# Side-chain requirements of a minibinder against a DUF4494 domain-containing protein

A site that mixes charged and nonpolar groups poses a chemical problem: a binder must cover the nonpolar surface without stripping water from charges it cannot compensate. The site on this DUF4494 domain-containing protein is such a mixture, with valine, alanine and phenylalanine lying among carboxylates on a helical stretch bordered by polar strands and loops.

Target sequence: MKEWFSGIVRGKTTDSRGKDKKVRHLFIVDATGFTEAENVLVADKFPVYKEPKVISLKREAIEAVYDECDTESAVWWKVVIGLEWLDVKGRTKVSKCTYMVSSETAGDVKDVINKCMQGSVRDWKILKIEATQVREIIVHKEKHNDELR

Starting sequence of the 64-residue helical minibinder: SRRAEREARRLYAEILLAAPTEEELRRLLRENGVSPEASAELIEYWRWLRGRIARKERGLPPDQ

Folding the sequences together gives this model.
């Protein structure tokens, strides 16, 4: 079973003058555990970095990832959704779910969320839309499925 | 496109993680049509990556 992990990769990039400099970049990856997440991050960053090192790695409670936009201006947005429900005493409770959406603007993010939430039986509202520094979300498929999506 | 570039890197990562020997790595690179220039860089990276994985499996710092 795959879970979502966020990781910071530190490495060296070579600028146009041939000088190396250290950079730190944030990524998200699906993986079965911390070991796989780290290995995938390091392998996937060829040839982006010399000597990549994963300096931070954590589980992320992400409900879904919507890779909707691949333009140069696209950014990964973190979206927090509040889902309303009533407890046994009739009190209103809110559960939070986090989504990641690629998009150029916050307005486009709202459109994606509205579309994805159309079938929701629970009242919901967007609590937060936040641009992130996530450079890439890496999804690796299992090799022996014939589902090519 | 950016999506196509991400898919190519994903393929490279799958090859790097799947190959148990340099001989198998070279075969996978050839079968996937990887250019000679890219293959040379991938092989050097693979050697570094395998050392890192081995150190992790032994409980040592992987980036040493």
């Amino acid at each position: 079973m795959k879970e979502w992990f966020s990781g910071i990769v530190r490495g060296k990039t070579t600028d146009s003058r041939g000088k190396d400099k250290k950079v730190r970049h944030l990524f998200i990856v699906d993986a079965t555990g911390f070991t796989e997440a780290e290995n995938v991050l390091v392998a996937d960053k060829f040839p982006v970095y010399k000597e990549p090192k994963v300096i931070s790695l954590k589980r992320e409670a992400i409900e879904a990832v919507y890779d909707e936009c691949d333009t140069e201006s696209a950014v990964w947005w973190k979206v927090v959704i509040g889902l309303e429900w009533l407890d046994v005493k009739g009190r209103t409770k809110v559960s939070k779910c986090t989504y990641m959406v690629s998009s150029e603007t916050a307005g486009d993010v709202k459109d994606v969320i509205n579309k994805c939430m159309q079938g929701s039986v629970r009242d919901w509202k967007i609590l937060k839309i936040e641009a992130t520094q996530v450079r890439e979300i890496i999804v690796h498929k299992e090799k022996h499925n014939d589902e090519l999506r | 496109s950016r999506r196509a570039e991400r898919e190519a890197r994903r393929l490279y990562a799958e090859i790097l993680l799947a190959a148990p020997t340099e001989e198998e790595l070279r075969r996978l690179l050839r079968e996937n049509g990887v250019s000679p220039e890219a293959s040379a860089e991938l092989i050097e990276y693979w050697r570094w990556l395998r050392g890192r994985i081995a150190r992790k499996e032994r409980g040592l710092p992987p980036d040493q």

All structures and binding effects described here are computed, and only experiment could confirm them. Each trial modifies the current lead, the best design up to that point. Three-letter residue names refer to the target unless assigned to the binder.

## 1. Glutamate 41 to valine

Glutamate 41, in the binder's third helix, lies against the target's Phe46. Changing it to valine should make binding much tighter, and this variant becomes the current lead. The valine makes no stable target contact, and some contacts elsewhere disappear, so new packing does not explain the gain. Removing a carboxylate from beside a nonpolar ring, on an already acidic surface, may relieve a penalty.

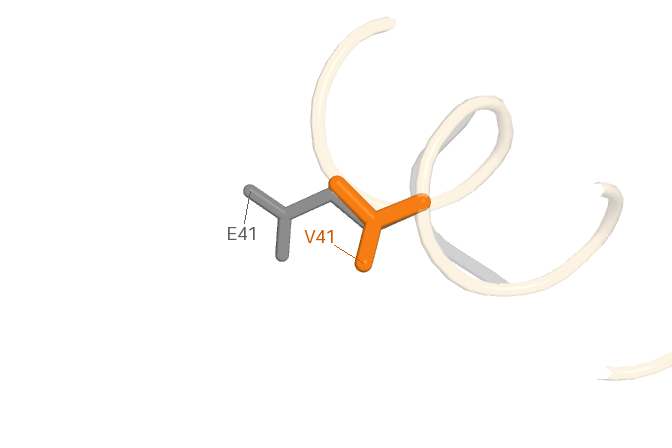
Glutamate 41 (gray) to valine (orange), with the old binder laid onto the new pose; target residues, blue in other close-ups, are too distant to be drawn. These views use one predicted model apiece and draw its polar contacts as dashes; some don't hold up in repeat predictions, and the text doesn't count them.

## 2. Asparagine 32 to methionine, arginine 52 to histidine, aspartate 63 to glutamate

Arginine 52, in the third helix, forms a salt bridge with Glu38 and rests on Val42. Asparagine 32 in the second helix grazes Leu148 and Arg149, while aspartate 63 in the tail brushes Phe46 and Lys53. In predicted binding, the variant is impaired, and it is set aside. Histidine keeps the Val42 contact but loses the salt bridge, and neither other new residue holds a contact. The missing ion pair is a plausible cause, although it is not isolated.

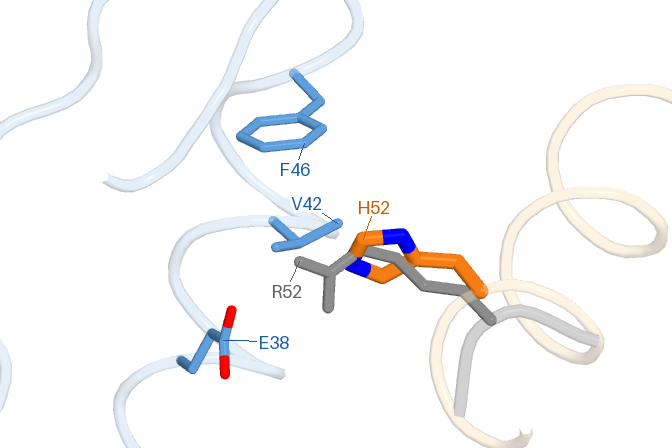
Arginine 52 to histidine, with target Glu38, Val42 and Phe46.

## 3. Arginine 3 to threonine, tyrosine 45 to leucine, arginine 52 to tryptophan

Arginine 3, in the first helix, pairs with Asp67 and Asp70. In the third helix, tyrosine 45 hydrogen-bonds to the Val42 backbone and touches Pro47, while arginine 52 pairs with Glu38. The triple mutant should bind far less avidly than the current lead. Threonine hydrogen-bonds to Asp70, leucine retains Pro47, and tryptophan lies across Glu38 and Val42. The lost salt bridges and the missing ring at position 45 may each contribute.

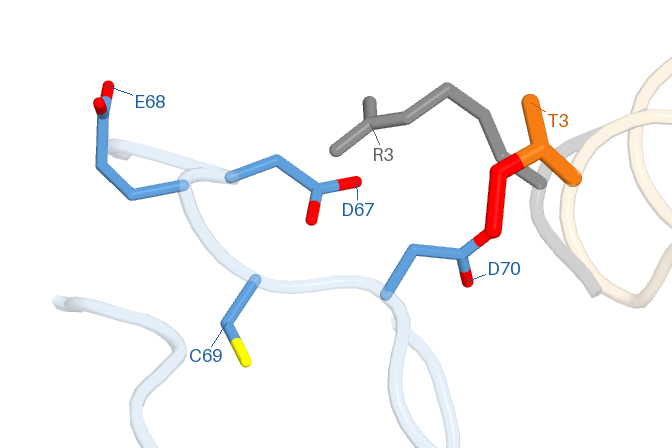
Arginine 3 to threonine, with target Asp67 through Asp70.

## 4. Arginine 9 to tyrosine

Arginine 9, in the first helix, bridges to Asp44 and Glu136 but sits near the like charge of Lys45. Introducing tyrosine should make binding much weaker. No reliable bound arrangement emerges, so contacts cannot supply a reason. One possibility is that a broad, rigid ring fits poorly among these charged groups.

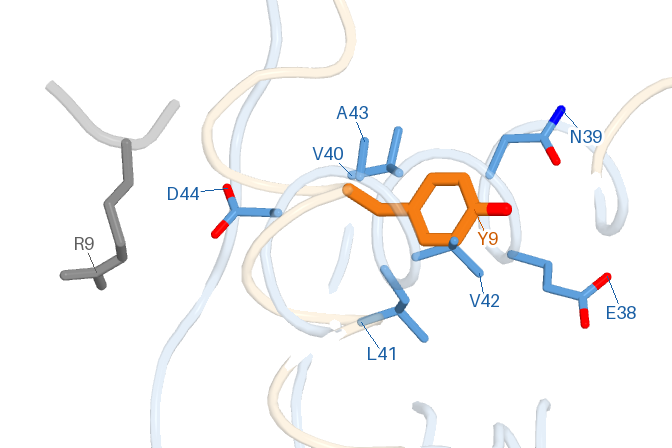
Arginine 9 to tyrosine, laid onto the earlier design's pose, with target Glu38 through Asp44.

## 5. Tyrosine 45 to phenylalanine

This edit removes the hydroxyl from a residue that hydrogen-bonds to the Val42 backbone and touches Pro47. Predicted binding is greatly improved, and phenylalanine joins valine 41 in the current lead. The ring now nestles against Ala43, Phe46 and Pro47. Fuller nonpolar contact probably outweighs a hydrogen bond whose hydroxyl must first give up its water.

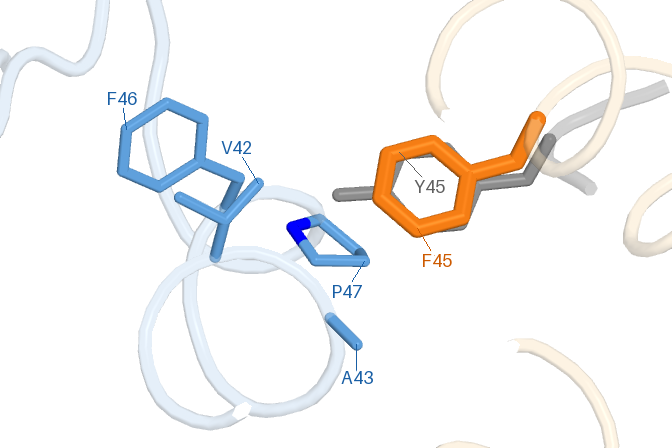
Tyrosine 45 to phenylalanine, with target Val42, Ala43, Phe46 and Pro47.

## 6. Alanine 13 to lysine, leucine 17 to arginine, isoleucine 53 to phenylalanine

In the first helix, alanine 13 meets Ala43 and Asp44, and leucine 17 sits against Asn39, Val40 and Ala43. Isoleucine 53 reaches Asn39 from the third helix. This mutant should bind far less avidly than the current lead, and it cannot be placed on the target with confidence. All three side chains grow and two gain charge, which suggests crowding or charge burial without singling out one edit.

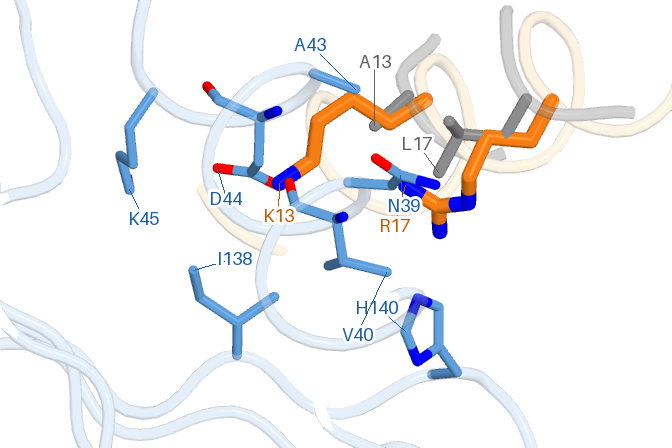
Leucine 17 to arginine and alanine 13 to lysine, laid onto the earlier design's pose, near target Asn39, Val40, Ala43 and Asp44.

## 7. Leucine 17 to phenylalanine

Here the leucine facing Asn39, Val40 and Ala43 is exchanged for another nonpolar residue. The substitution should make binding much weaker. The modelled complex is too uncertain to interpret, but hydrophobicity alone seems insufficient: the space may suit a branched side chain better than a larger, flat ring.

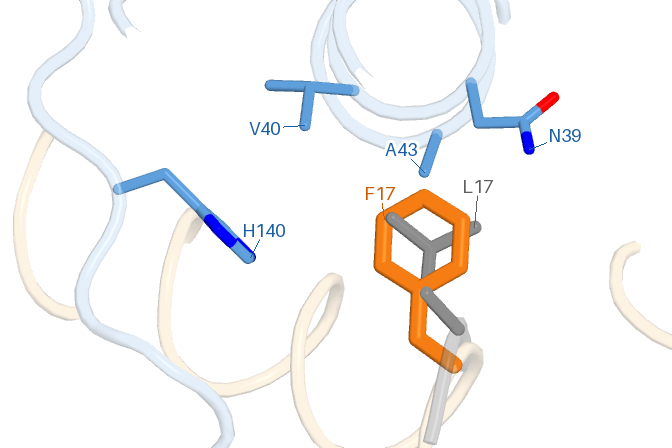
Leucine 17 to phenylalanine, with target Asn39, Val40, Ala43 and His140.

## 8. Arginine 3 to glutamine

Arginine 3 forms salt bridges with Asp67 and Asp70. With glutamine in its place, predicted binding is about unchanged, and the current lead stands. Glutamine only skims Asp70; the binder's Arg2 also loses its hydrogen bonds to the target backbone, and its Arg6 releases Asp67. These peripheral interactions apparently add little, perhaps because water competes well for them.

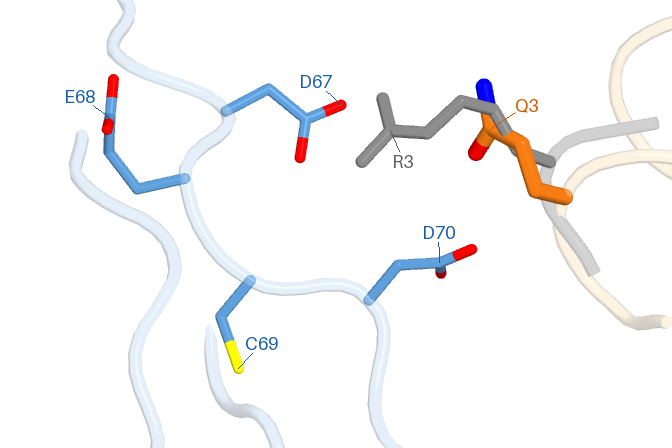
Arginine 3 to glutamine, with target Asp67 through Asp70.

## 9. Arginine 2 to glycine, arginine 6 to lysine, arginine 9 to glutamate

Along the first helix, arginine 2 hydrogen-bonds to the backbone of Asp70 and Thr71, arginine 6 pairs with Asp67, and arginine 9 pairs with Glu136. The mutant should bind much less avidly than the current lead. The binder shifts, glycine holds no contact, and lysine touches only Glu136. Glutamate pairs with Lys45 but also approaches Asp44 and Glu136. Repulsion there and helix destabilization by glycine are both plausible contributors.

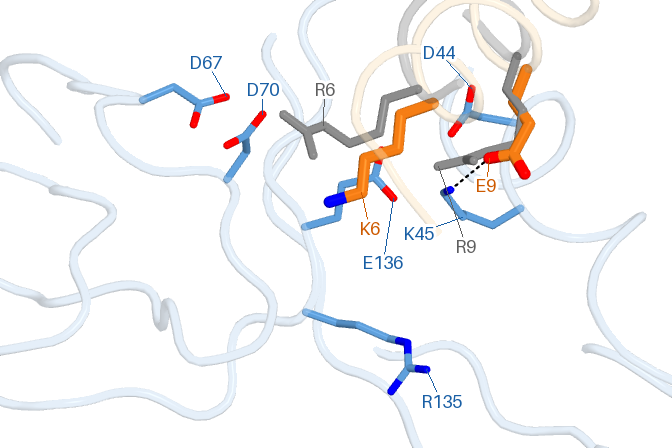
Arginine 9 to glutamate and arginine 6 to lysine, near target Asp44, Lys45, Asp67 and Glu136.

## 10. Arginine 10 to isoleucine

From the first helix, arginine 10 forms a salt bridge with Glu136, hydrogen-bonds to the Ile137 backbone and lies along Ile138. Putting isoleucine here should make binding much weaker. It makes only glancing contact with Asp44 and Val139, and probably lacks both the reach and the polar groups that this target strand favors.

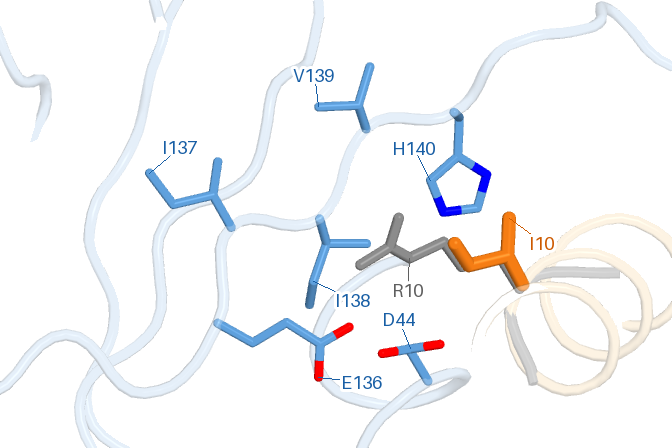
Arginine 10 to isoleucine, with target Asp44 and Glu136 through His140.

## 11. Phenylalanine 45 to valine

Phenylalanine 45 covers Ala43, Phe46 and Pro47. In computed binding, the valine variant is severely impaired. Valine retains Phe46 and Pro47 but no longer reaches Ala43. Other binder residues gain contact with Ala43 and Pro47, while the binder's Arg52 and Lys56 lose packing against Val42 and Glu38, respectively. The smaller side chain likely underfills the patch.

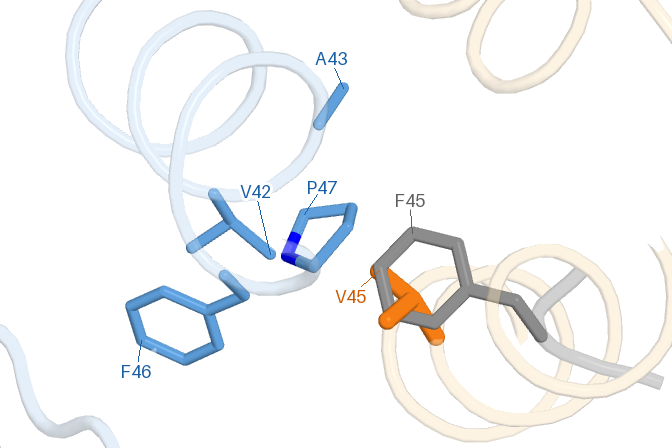
Phenylalanine 45 to valine, with target Val42, Ala43, Phe46 and Pro47.

## 12. Arginine 52 to leucine

Arginine 52 engages both Glu38 and Val42, and is now changed alone. The leucine mutant should bind far less avidly than the current lead. It preserves the Val42 contact but cannot form the salt bridge. That loss is the likely cause, and a new hydrogen bond from the binder's Lys56 to Asn39 does not appear to compensate.

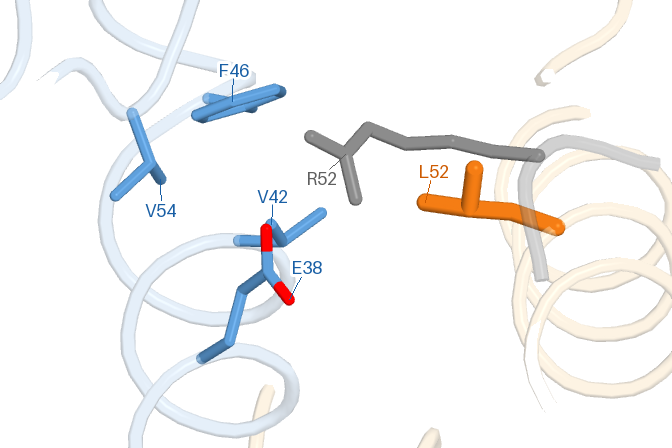
Arginine 52 to leucine, with target Glu38, Val42, Phe46 and Val54.

## 13. Arginine 2 to tyrosine, arginine 3 to valine, lysine 56 to tyrosine

Arginines 2 and 3 contact the acidic stretch from Asp67 to Glu72, and lysine 56, in the third helix, pairs with Glu38. Together these edits should make binding much weaker. No dependable binding mode is found. Removing three positive charges may reduce attraction to the acidic site, but their separate effects are unresolved.

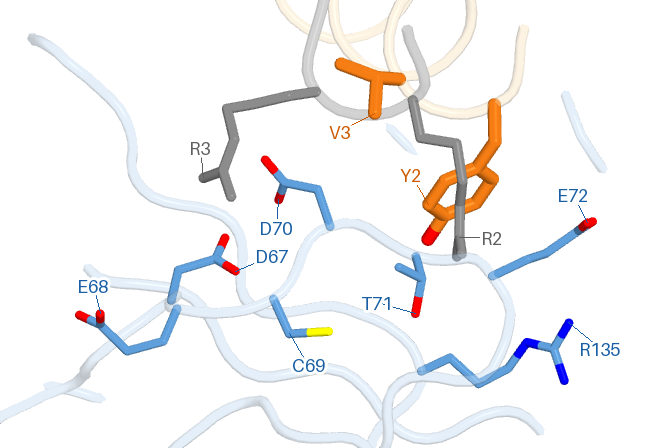
Arginine 2 to tyrosine and arginine 3 to valine, with target Asp67 through Glu72 and Arg135.

## 14. Arginine 52 to lysine

This edit conserves the charge of the residue spanning Glu38 and Val42. Predicted binding is strongly impaired. Lysine keeps the salt bridge but loses Val42, and the binder's Lys56 trades packing against Glu38 for Thr35. Considered alongside the leucine variant, this suggests that position 52 needs ion pairing and nonpolar contact together.

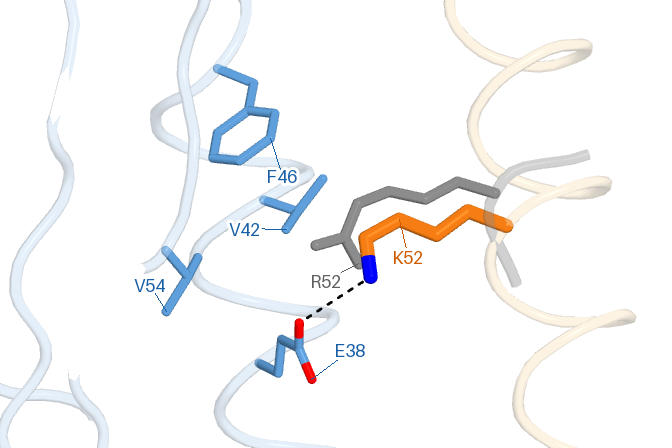
Arginine 52 to lysine, with target Glu38, Val42, Phe46 and Val54.

## 15. Arginine 9 to glutamine, glutamate 14 to methionine, glycine 33 to aspartate

Arginine 9 pairs with Glu136 close to Lys45, glutamate 14 in the same helix touches His140, and glycine 33 lies in a loop without lasting target contact. The mutant should bind more avidly than the current lead, and all three edits are carried forward. Glutamine hydrogen-bonds to Lys45, methionine lies against Glu142 and Lys143, and aspartate stays unengaged. The binder's Arg10 gains a salt bridge with Asp44, though it nears Lys45, and the bridges to Asp67 disappear. Relieved repulsion at position 9 and new packing at position 14 may both help, but neither is tested alone.

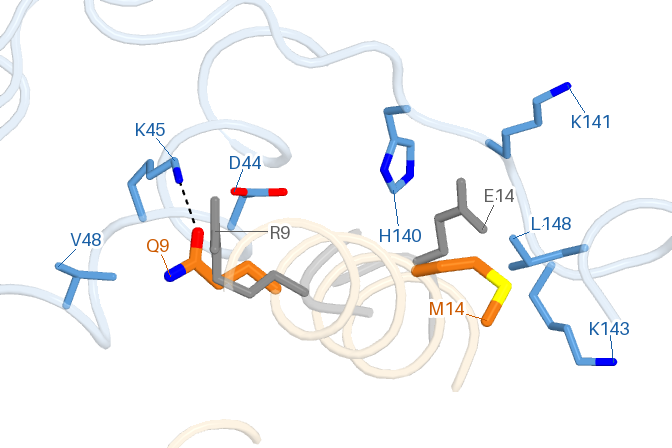
Glutamate 14 to methionine and arginine 9 to glutamine, near target Asp44, Lys45, His140 and Lys143.

## 16. Leucine 17 to glutamate

Leucine 17 still rests against Asn39, Val40 and Ala43. Replacing it with glutamate should make binding much weaker. The variant has no well-defined placement on the target, possibly because burying a carboxylate against valine and alanine is costly.

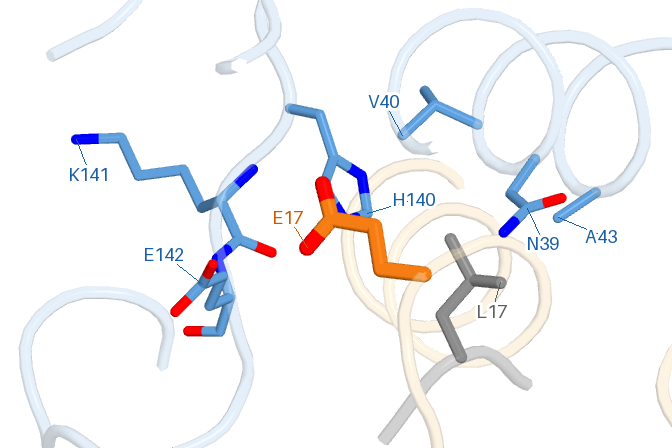
Leucine 17 to glutamate, laid onto the earlier design's pose, near target Asn39, Val40, Ala43 and His140.

## The resulting design and the target's preferences

The best design comes from trial 15 and is predicted to bind far better than the start, with a confidently modelled interface. It combines glutamate 41 to valine, tyrosine 45 to phenylalanine, arginine 9 to glutamine, glutamate 14 to methionine and glycine 33 to aspartate.

Final sequence: SRRAEREAQRLYAMILLAAPTEEELRRLLRENDVSPEASAVLIEFWRWLRGRIARKERGLPPDQ

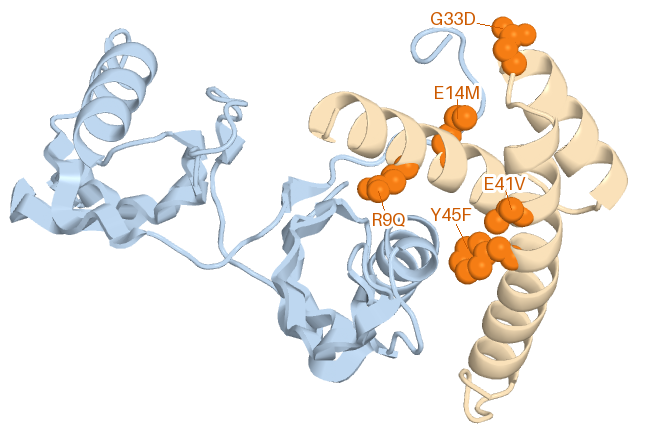
The final complex, with the target pale blue, the binder pale orange and side chains that differ from the start as orange spheres.

The predictions favor a closely fitted nonpolar center around the target's Ala43, built from leucine at binder position 17 and phenylalanine at 45, with alanine retained at 13 and valine preferred over glutamate at 41. Beside this center they favor arginine at 10, facing Asp44 and Glu136, and at 52, spanning Glu38 and Val42. Support for glutamine at 9, methionine at 14 and lysine at 56 comes only from combined edits, while the salt bridges of position 3 appear dispensable.

The predictions disfavor added bulk or charge at binder position 17, a hydroxyl or a small side chain at 45, and tyrosine at 9. They also argue against exchanging arginine 10 or 52 for an aliphatic residue, and at 52 even lysine is a poor substitute.